# Mutating a minibinder against a RelE/ParE family toxin

The target is a type II toxin-antitoxin system RelE/ParE family toxin from the Rhizobium/Agrobacterium group.

Target sequence: MPYEVVRHPLVKSDLLNITIFIGEYAGYDLAEAKIEQIEKTLHSLTDFPHIGNRRDEIYKDLRIAISAEKAVICFTVNDETMSIFIVCISYAGADWQARVKERG

Starting binder: PSDDEIYDEIEKILAQNANSKKFVEKIEKLLDKSKSSSLKLFLRLVRLFFFNKDYDSSSSSSSSSSDDEEDDTFELILKLLRRMRRKQ

This is the structural model for those sequences.
Amino acid sequence: MPYEVVRHPLVKSDLLNITIFIGEYAGYDLAEAKIEQIEKTLHSLTDFPHIGNRRDEIYKDLRIAISAEKAVICFTVNDETMSIFIVCISYAGADWQARVKERG
Amino acid sequence: PSDDEIYDEIEKILAQNANSKKFVEKIEKLLDKSKSSSLKLFLRLVRLFFFNKDYDSSSSSSSSSSDDEEDDTFELILKLLRRMRRKQ
Repeated sequence: MPYEVVRHPLVKSDLLNITIFIGEYAGYDLAEAKIEQIEKTLHSLTDFPHIGNRRDEIYKDLRIAISAEKAVICFTVNDETMSIFIVCISYAGADWQARVKERG
Repeated sequence: PSDDEIYDEIEKILAQNANSKKFVEKIEKLLDKSKSSSLKLFLRLVRLFFFNKDYDSSSSSSSSSSDDEEDDTFELILKLLRRMRRKQ
């Protein structure tokens, strides 16, 4: 049974900012490919919610999945509710640890 | 149809649509005809914006409003659309 994905309200802004960043620097063809990879990673979490690396020292139960080579997807998993909470998505060295601590 | 005609139709759908599920379905049908990477990207973000539930992170809010979140979503979509049209 797939997990439900829920996200912080600012994740939509994260995705938009990543799209614009890549599109403006490298073209929207590349941005499309990178967003597709991020989309696939996000969808795979519904079937495989425990992928990625645990980083409990940053935030309790935090997991990190790398997508599109440079994207860091920060999330937590609640097995009782069968849900995943996406805390933030950062790209190309953006400070995801600070975002997790602020949003989490 | 040309990319400009498709962008014009997307703007019409955004201006008229009060039902987000109908909006996504109309956009998917419209973009099924396009091979443009820019339009594919637009569709992916629209699907991502409506695929996952947003969670209200504000604990100090005395009232919740899903309409405010949907307004923010449509504003983000319009910002993206305008950016992509200028790039052309």

All structures and binding changes here are computed predictions, not laboratory measurements.

## Round 1: N52M/S65E

Binder loop residue N52 touches target R7, while S65, also in a loop, has no steady partner. Does N52M/S65E affect binding at all?

Prediction: Yes, it strengthens binding and becomes the parent, the design on which further mutations are made. M52 keeps R7 and adds target V5 and V11, and binder F51 gains target V5 and L42. E65 finds no steady partner, so methionine's nonpolar reach is the likelier cause, though it is not tested alone.

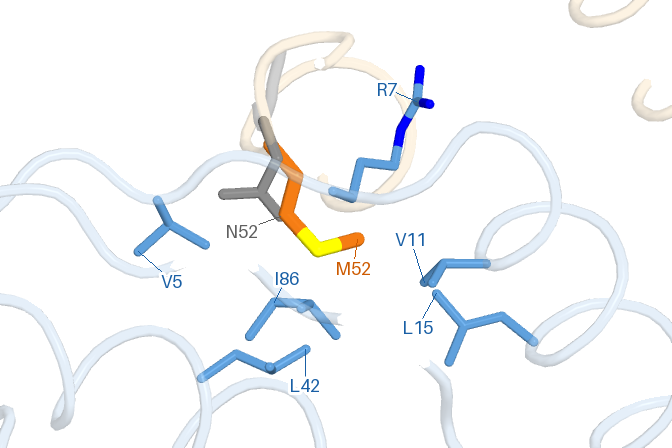
N52M near target V5, R7, V11 and L15, with the old side chain gray, the new one orange and target residues blue. In every panel, a dashed line is a polar contact in that particular model; the discussion ignores those that don't recur across predictions.

## Round 2: M84L

M84, in binder helix 4, rests against target Y28. Is the M84L version a better binder than the parent?

Prediction: Yes, it is better, and it is carried forward. L84 meets the same tyrosine; the less flexible leucine may lose less freedom on settling there.

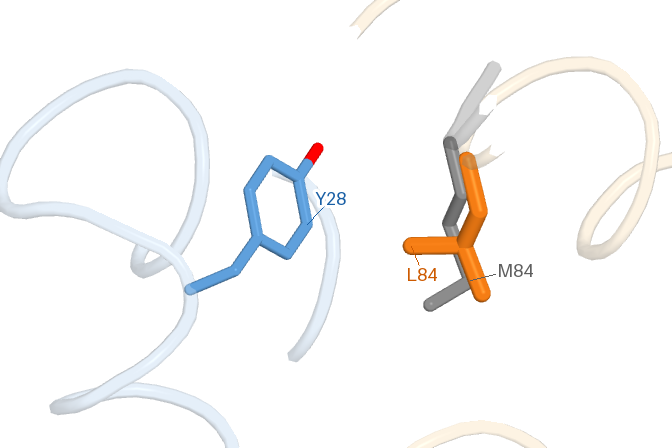
M84L beside target Y28.

## Round 3: K40L/L84F

K40, in binder helix 3, lies against target E32, and L84 against target Y28. Is complex formation favored or disfavored by K40L/L84F?

Prediction: Disfavored, so the parent stays. L40 still touches E32, but F84 only grazes target T19 and Y28. Losing a positive charge beside glutamate, fitting a bulky ring poorly, or both could be responsible.

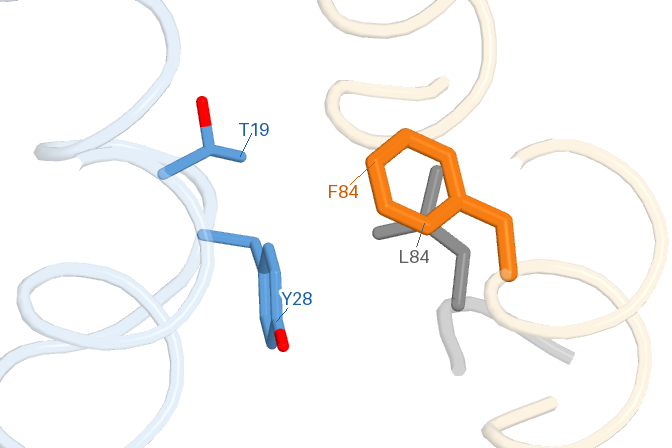
L84F with target T19 and Y28.

## Round 4: L80A

L80, in binder helix 4, contacts target L16. Might the L80A variant bind more poorly?

Prediction: Yes, poorer binding is expected, and leucine stays. A80 still reaches L16, but its lone methyl group probably buries less nonpolar surface.

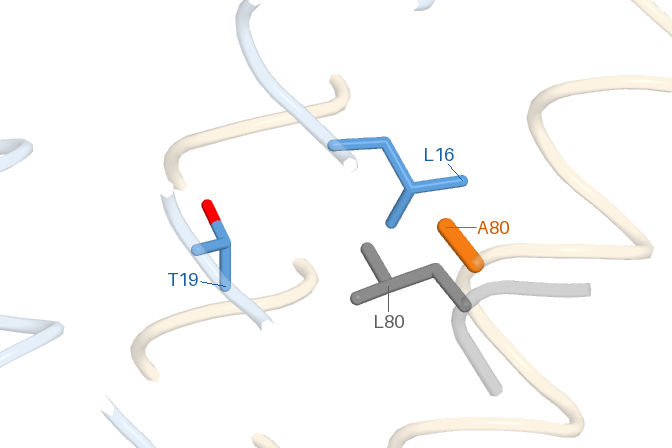
L80A with target L16 and T19.

## Round 5: S38M/L45F

In binder helix 3, S38 just brushes target Y28, and L45 meets target T19 and I35. Does S38M/L45F do anything to binding?

Prediction: Yes, it strengthens binding, and both mutations are kept. M38 settles against Y28, and F45 covers target L15, L16 and T19. Both larger side chains plausibly improve hydrophobic packing, but their shares cannot be separated.

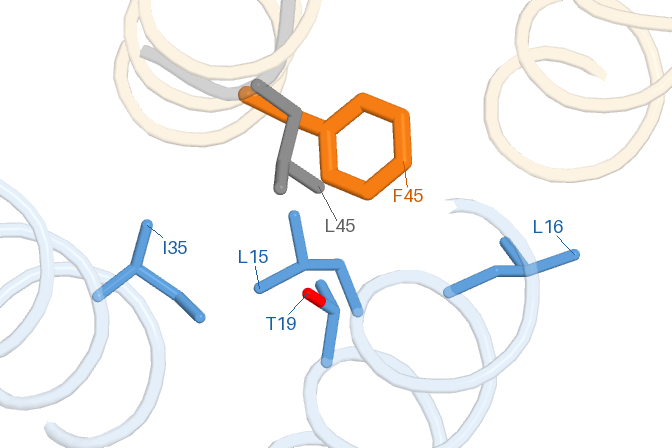
L45F among target L15, L16, T19 and I35.

## Round 6: R44M/F49M

In binder helix 3, R44 forms salt bridges with target E32 and E39 and touches E36. Binder F49 contacts target K12 and L15 and has a backbone hydrogen bond to R7. Does R44M/F49M make a better binder than the parent?

Prediction: No, they are on par, and the parent stays. M44 lies along target E32, I35 and E36; M49 keeps K12 and L15 without the hydrogen bond. Nonpolar packing may offset the lost polar interactions.

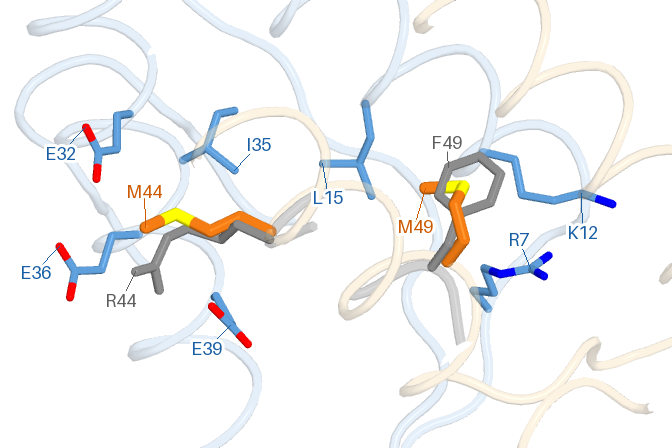
R44M/F49M with target R7, K12, L15, E32, I35, E36 and E39.

## Round 7: L41E/K79L

L41, in binder helix 3, nestles among target T19, Y28, A31, E32 and I35, while K79 in helix 4 touches target L16. Does L41E/K79L favor or disfavor the complex?

Prediction: It strongly disfavors it and is dropped. The binder cannot be placed reliably, so new contacts are unknown. Burying a negative charge in a largely nonpolar pocket beside E32 is the likely problem, though K79L may contribute.

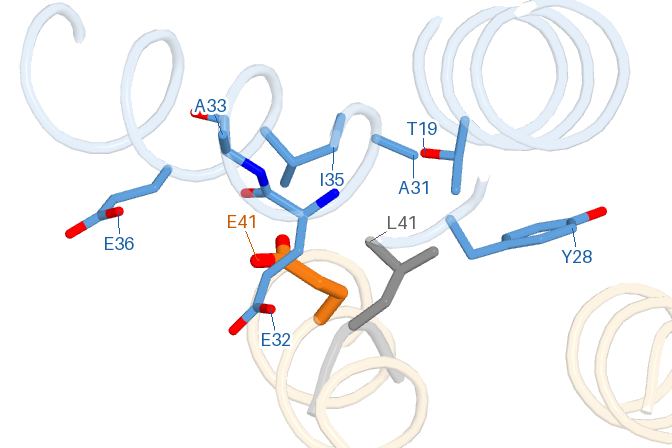
L41E laid onto the parent's pose, near target T19, Y28, A31, E32 and I35.

## Round 8: D72I/K79F

In binder helix 4, D72 makes a salt bridge with target K12, and K79 leans on target L16. Should we expect poorer binding from D72I/K79F?

Prediction: No, binding should be similar, and neither mutation is kept. I72 hardly reaches K12, while F79 spans target L16 and I20. Added packing may balance the missing salt bridge.

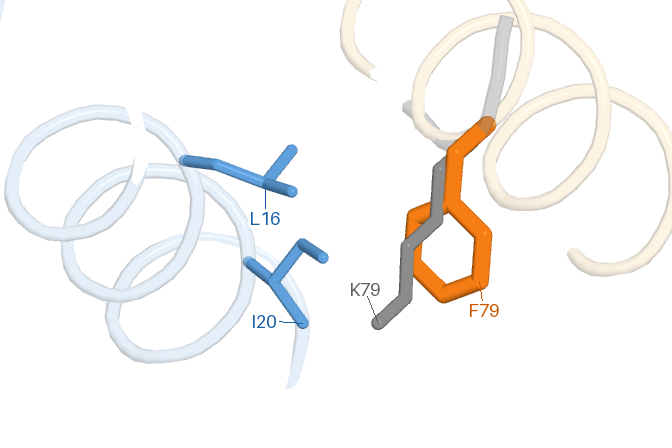
K79F with target L16 and I20.

## Round 9: L41Q/R44I

Binder L41 fills the pocket around target A31 and I35, and binder R44 pairs with target E32 and E39. Does L41Q/R44I change binding at all?

Prediction: Yes, it weakens binding greatly and is discarded. No trustworthy arrangement of the complex emerges. Since round 6 tolerates losing R44 and round 7 also makes position 41 polar, suspicion falls on L41Q, without proof.

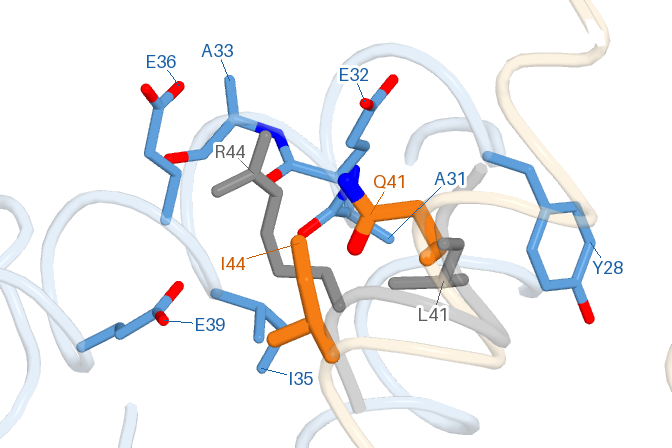
L41Q/R44I laid onto the parent's pose, near target Y28, A31, E32, I35, E36 and E39.

## Round 10: K40R

Binder K40 touches target E32 without forming a salt bridge. Is the K40R version the better binder?

Prediction: Yes, and it becomes the parent. R40 forms salt bridges with target D29 and E32, while binder S37 gives up its hydrogen bond to D29. Arginine's broad guanidinium group probably spans the two acids more readily than lysine's amine.

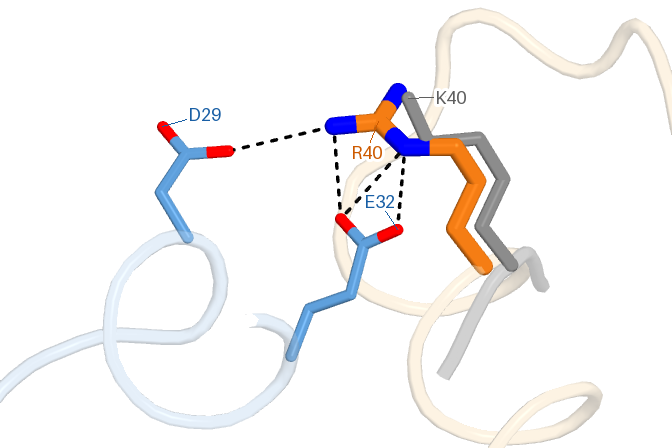
K40R with target D29 and E32.

## Round 11: F51W/L76M

F51, in binder helix 3, sits against target V5, L42, H43 and T46; L76 in helix 4 meets target K12 and L16. Is association favored or disfavored by F51W/L76M?

Prediction: Strongly disfavored, so the parent stands. Both positions keep their partners, and M76 adds target S13. However, binder R40 loses its bridge to target D29, and binder F49 its hydrogen bond to target R7, suggesting a shifted fit.

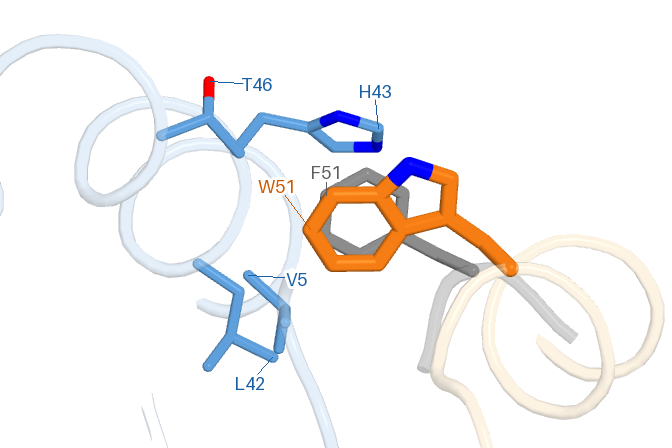
F51W with target V5, L42, H43 and T46.

## Round 12: F49I

Binder F49 touches target K12 and has a backbone hydrogen bond to target R7. Might F49I bind more poorly?

Prediction: No, similar binding is expected, and F49 stays. I49 preserves both interactions and adds target L15, so an aromatic ring seems unnecessary here.

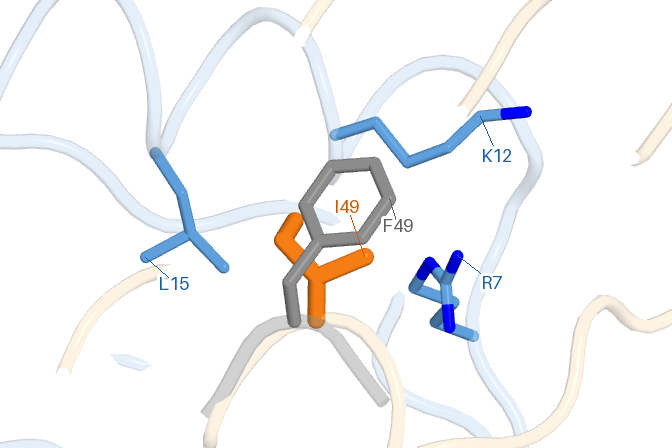
F49I with target R7, K12 and L15.

## Round 13: F51W/E69Q

Binder F51 occupies the patch around target L42, while binder loop residue E69 makes no lasting contact. Does F51W/E69Q have any effect on binding?

Prediction: Yes, it weakens binding and is not kept. W51 retains the same neighbors, and Q69 remains without a steady partner, which points toward tryptophan as the cause.

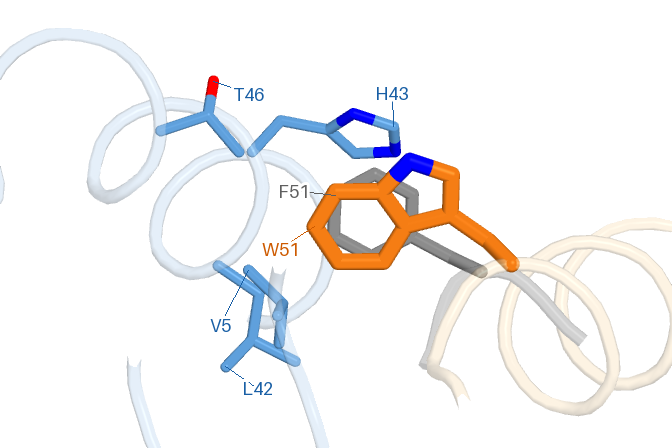
F51W beside target V5, L42, H43 and T46.

## Round 14: F51W

Now only binder F51 changes, where it faces target V5, L42, H43 and T46. Does F51W alone give a better binder than the parent?

Prediction: No, a poorer one, so F51 stays. Its partners are unchanged, but the larger ring may nudge helix 3, as binder R40 again loses target D29. The steeper drop in round 11 suggests that L76M adds a cost there.

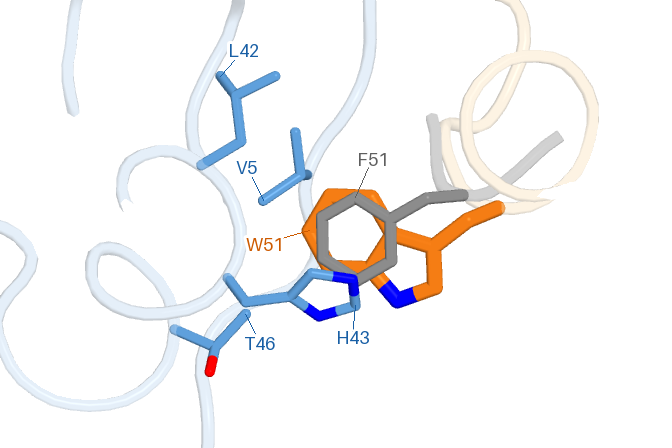
The single mutation F51W with target V5, L42, H43 and T46.

## Round 15: F51L/L84A

Binder F51 covers that same patch, and binder L84 rests on target Y28. Is complex formation favored or disfavored by F51L/L84A?

Prediction: Strongly disfavored, and the pair is dropped. Neither smaller side chain holds a steady target contact. The binder probably loses two hydrophobic anchors, though their separate costs are unknown.

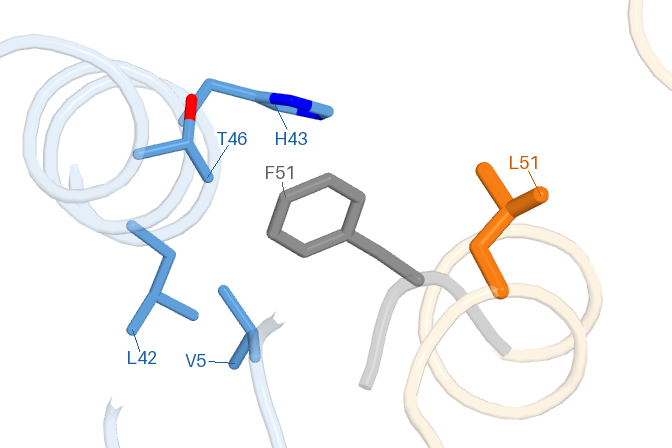
F51L with target V5, L42, H43 and T46.

## Round 16: R83K

R83, in binder helix 4, lies against target I20 and forms a salt bridge with target E24. Might R83K be expected to bind more poorly?

Prediction: Yes, poorer binding is expected, and arginine stays. K83 keeps both interactions, so its own contacts do not explain the result. Farther away, binder R40 loses its bridge to target D29.

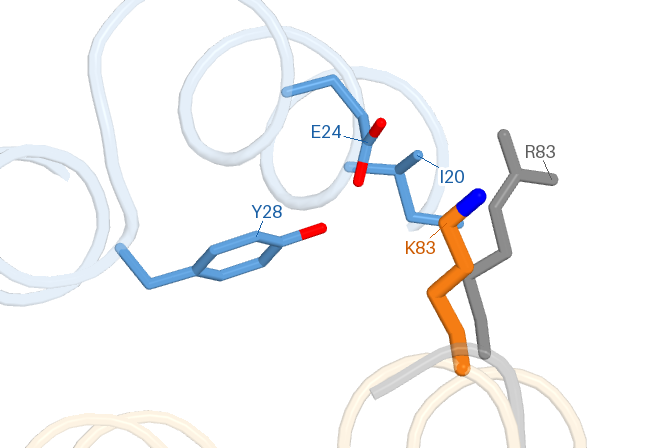
R83K with target I20, E24 and Y28.

## The resulting design

The best design carries S38M/K40R/L45F/N52M/S65E/M84L and is predicted to bind far better than the start.

Final binder: PSDDEIYDEIEKILAQNANSKKFVEKIEKLLDKSKSSMLRLFLRFVRLFFFMKDYDSSSSSSSSESDDEEDDTFELILKLLRRLRRKQ

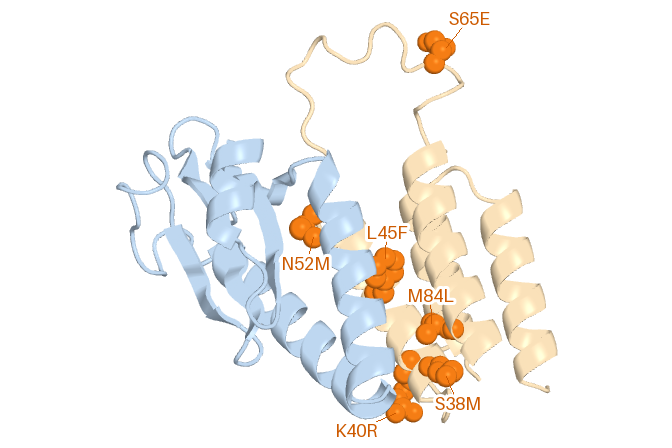
The whole final complex, with the target pale blue, the binder pale orange and side chains that differ from the start as orange spheres.

## What this target wants

The predictions favor a well-fitted hydrophobic face. On binder helix 3, L41 fills the pocket by target A31 and I35, F45 covers target L15 and L16, and F51 fits the patch around target L42. Binder M52 reaches target V5 and V11, binder L80 meets target L16, and binder M38 and L84 both rest against target Y28.

Around this face, they favor arginine near acids: binder R40 at target D29 and E32, and binder R83 at target E24. Binder residues 53 to 55, never varied, add backbone hydrogen bonds and salt bridges along the target strand from E4 to R7. Binder position 49 accepts isoleucine, while 44, 72 and 79 tolerate some nonpolar replacements, tested only in pairs.

The predictions argue against tryptophan at binder position 51, alanine at 80 and lysine at 83. With less certainty, because the mutations come in pairs, they also discourage polar residues at 41, leucine at 40 or 51, methionine at 76, and phenylalanine or alanine at 84.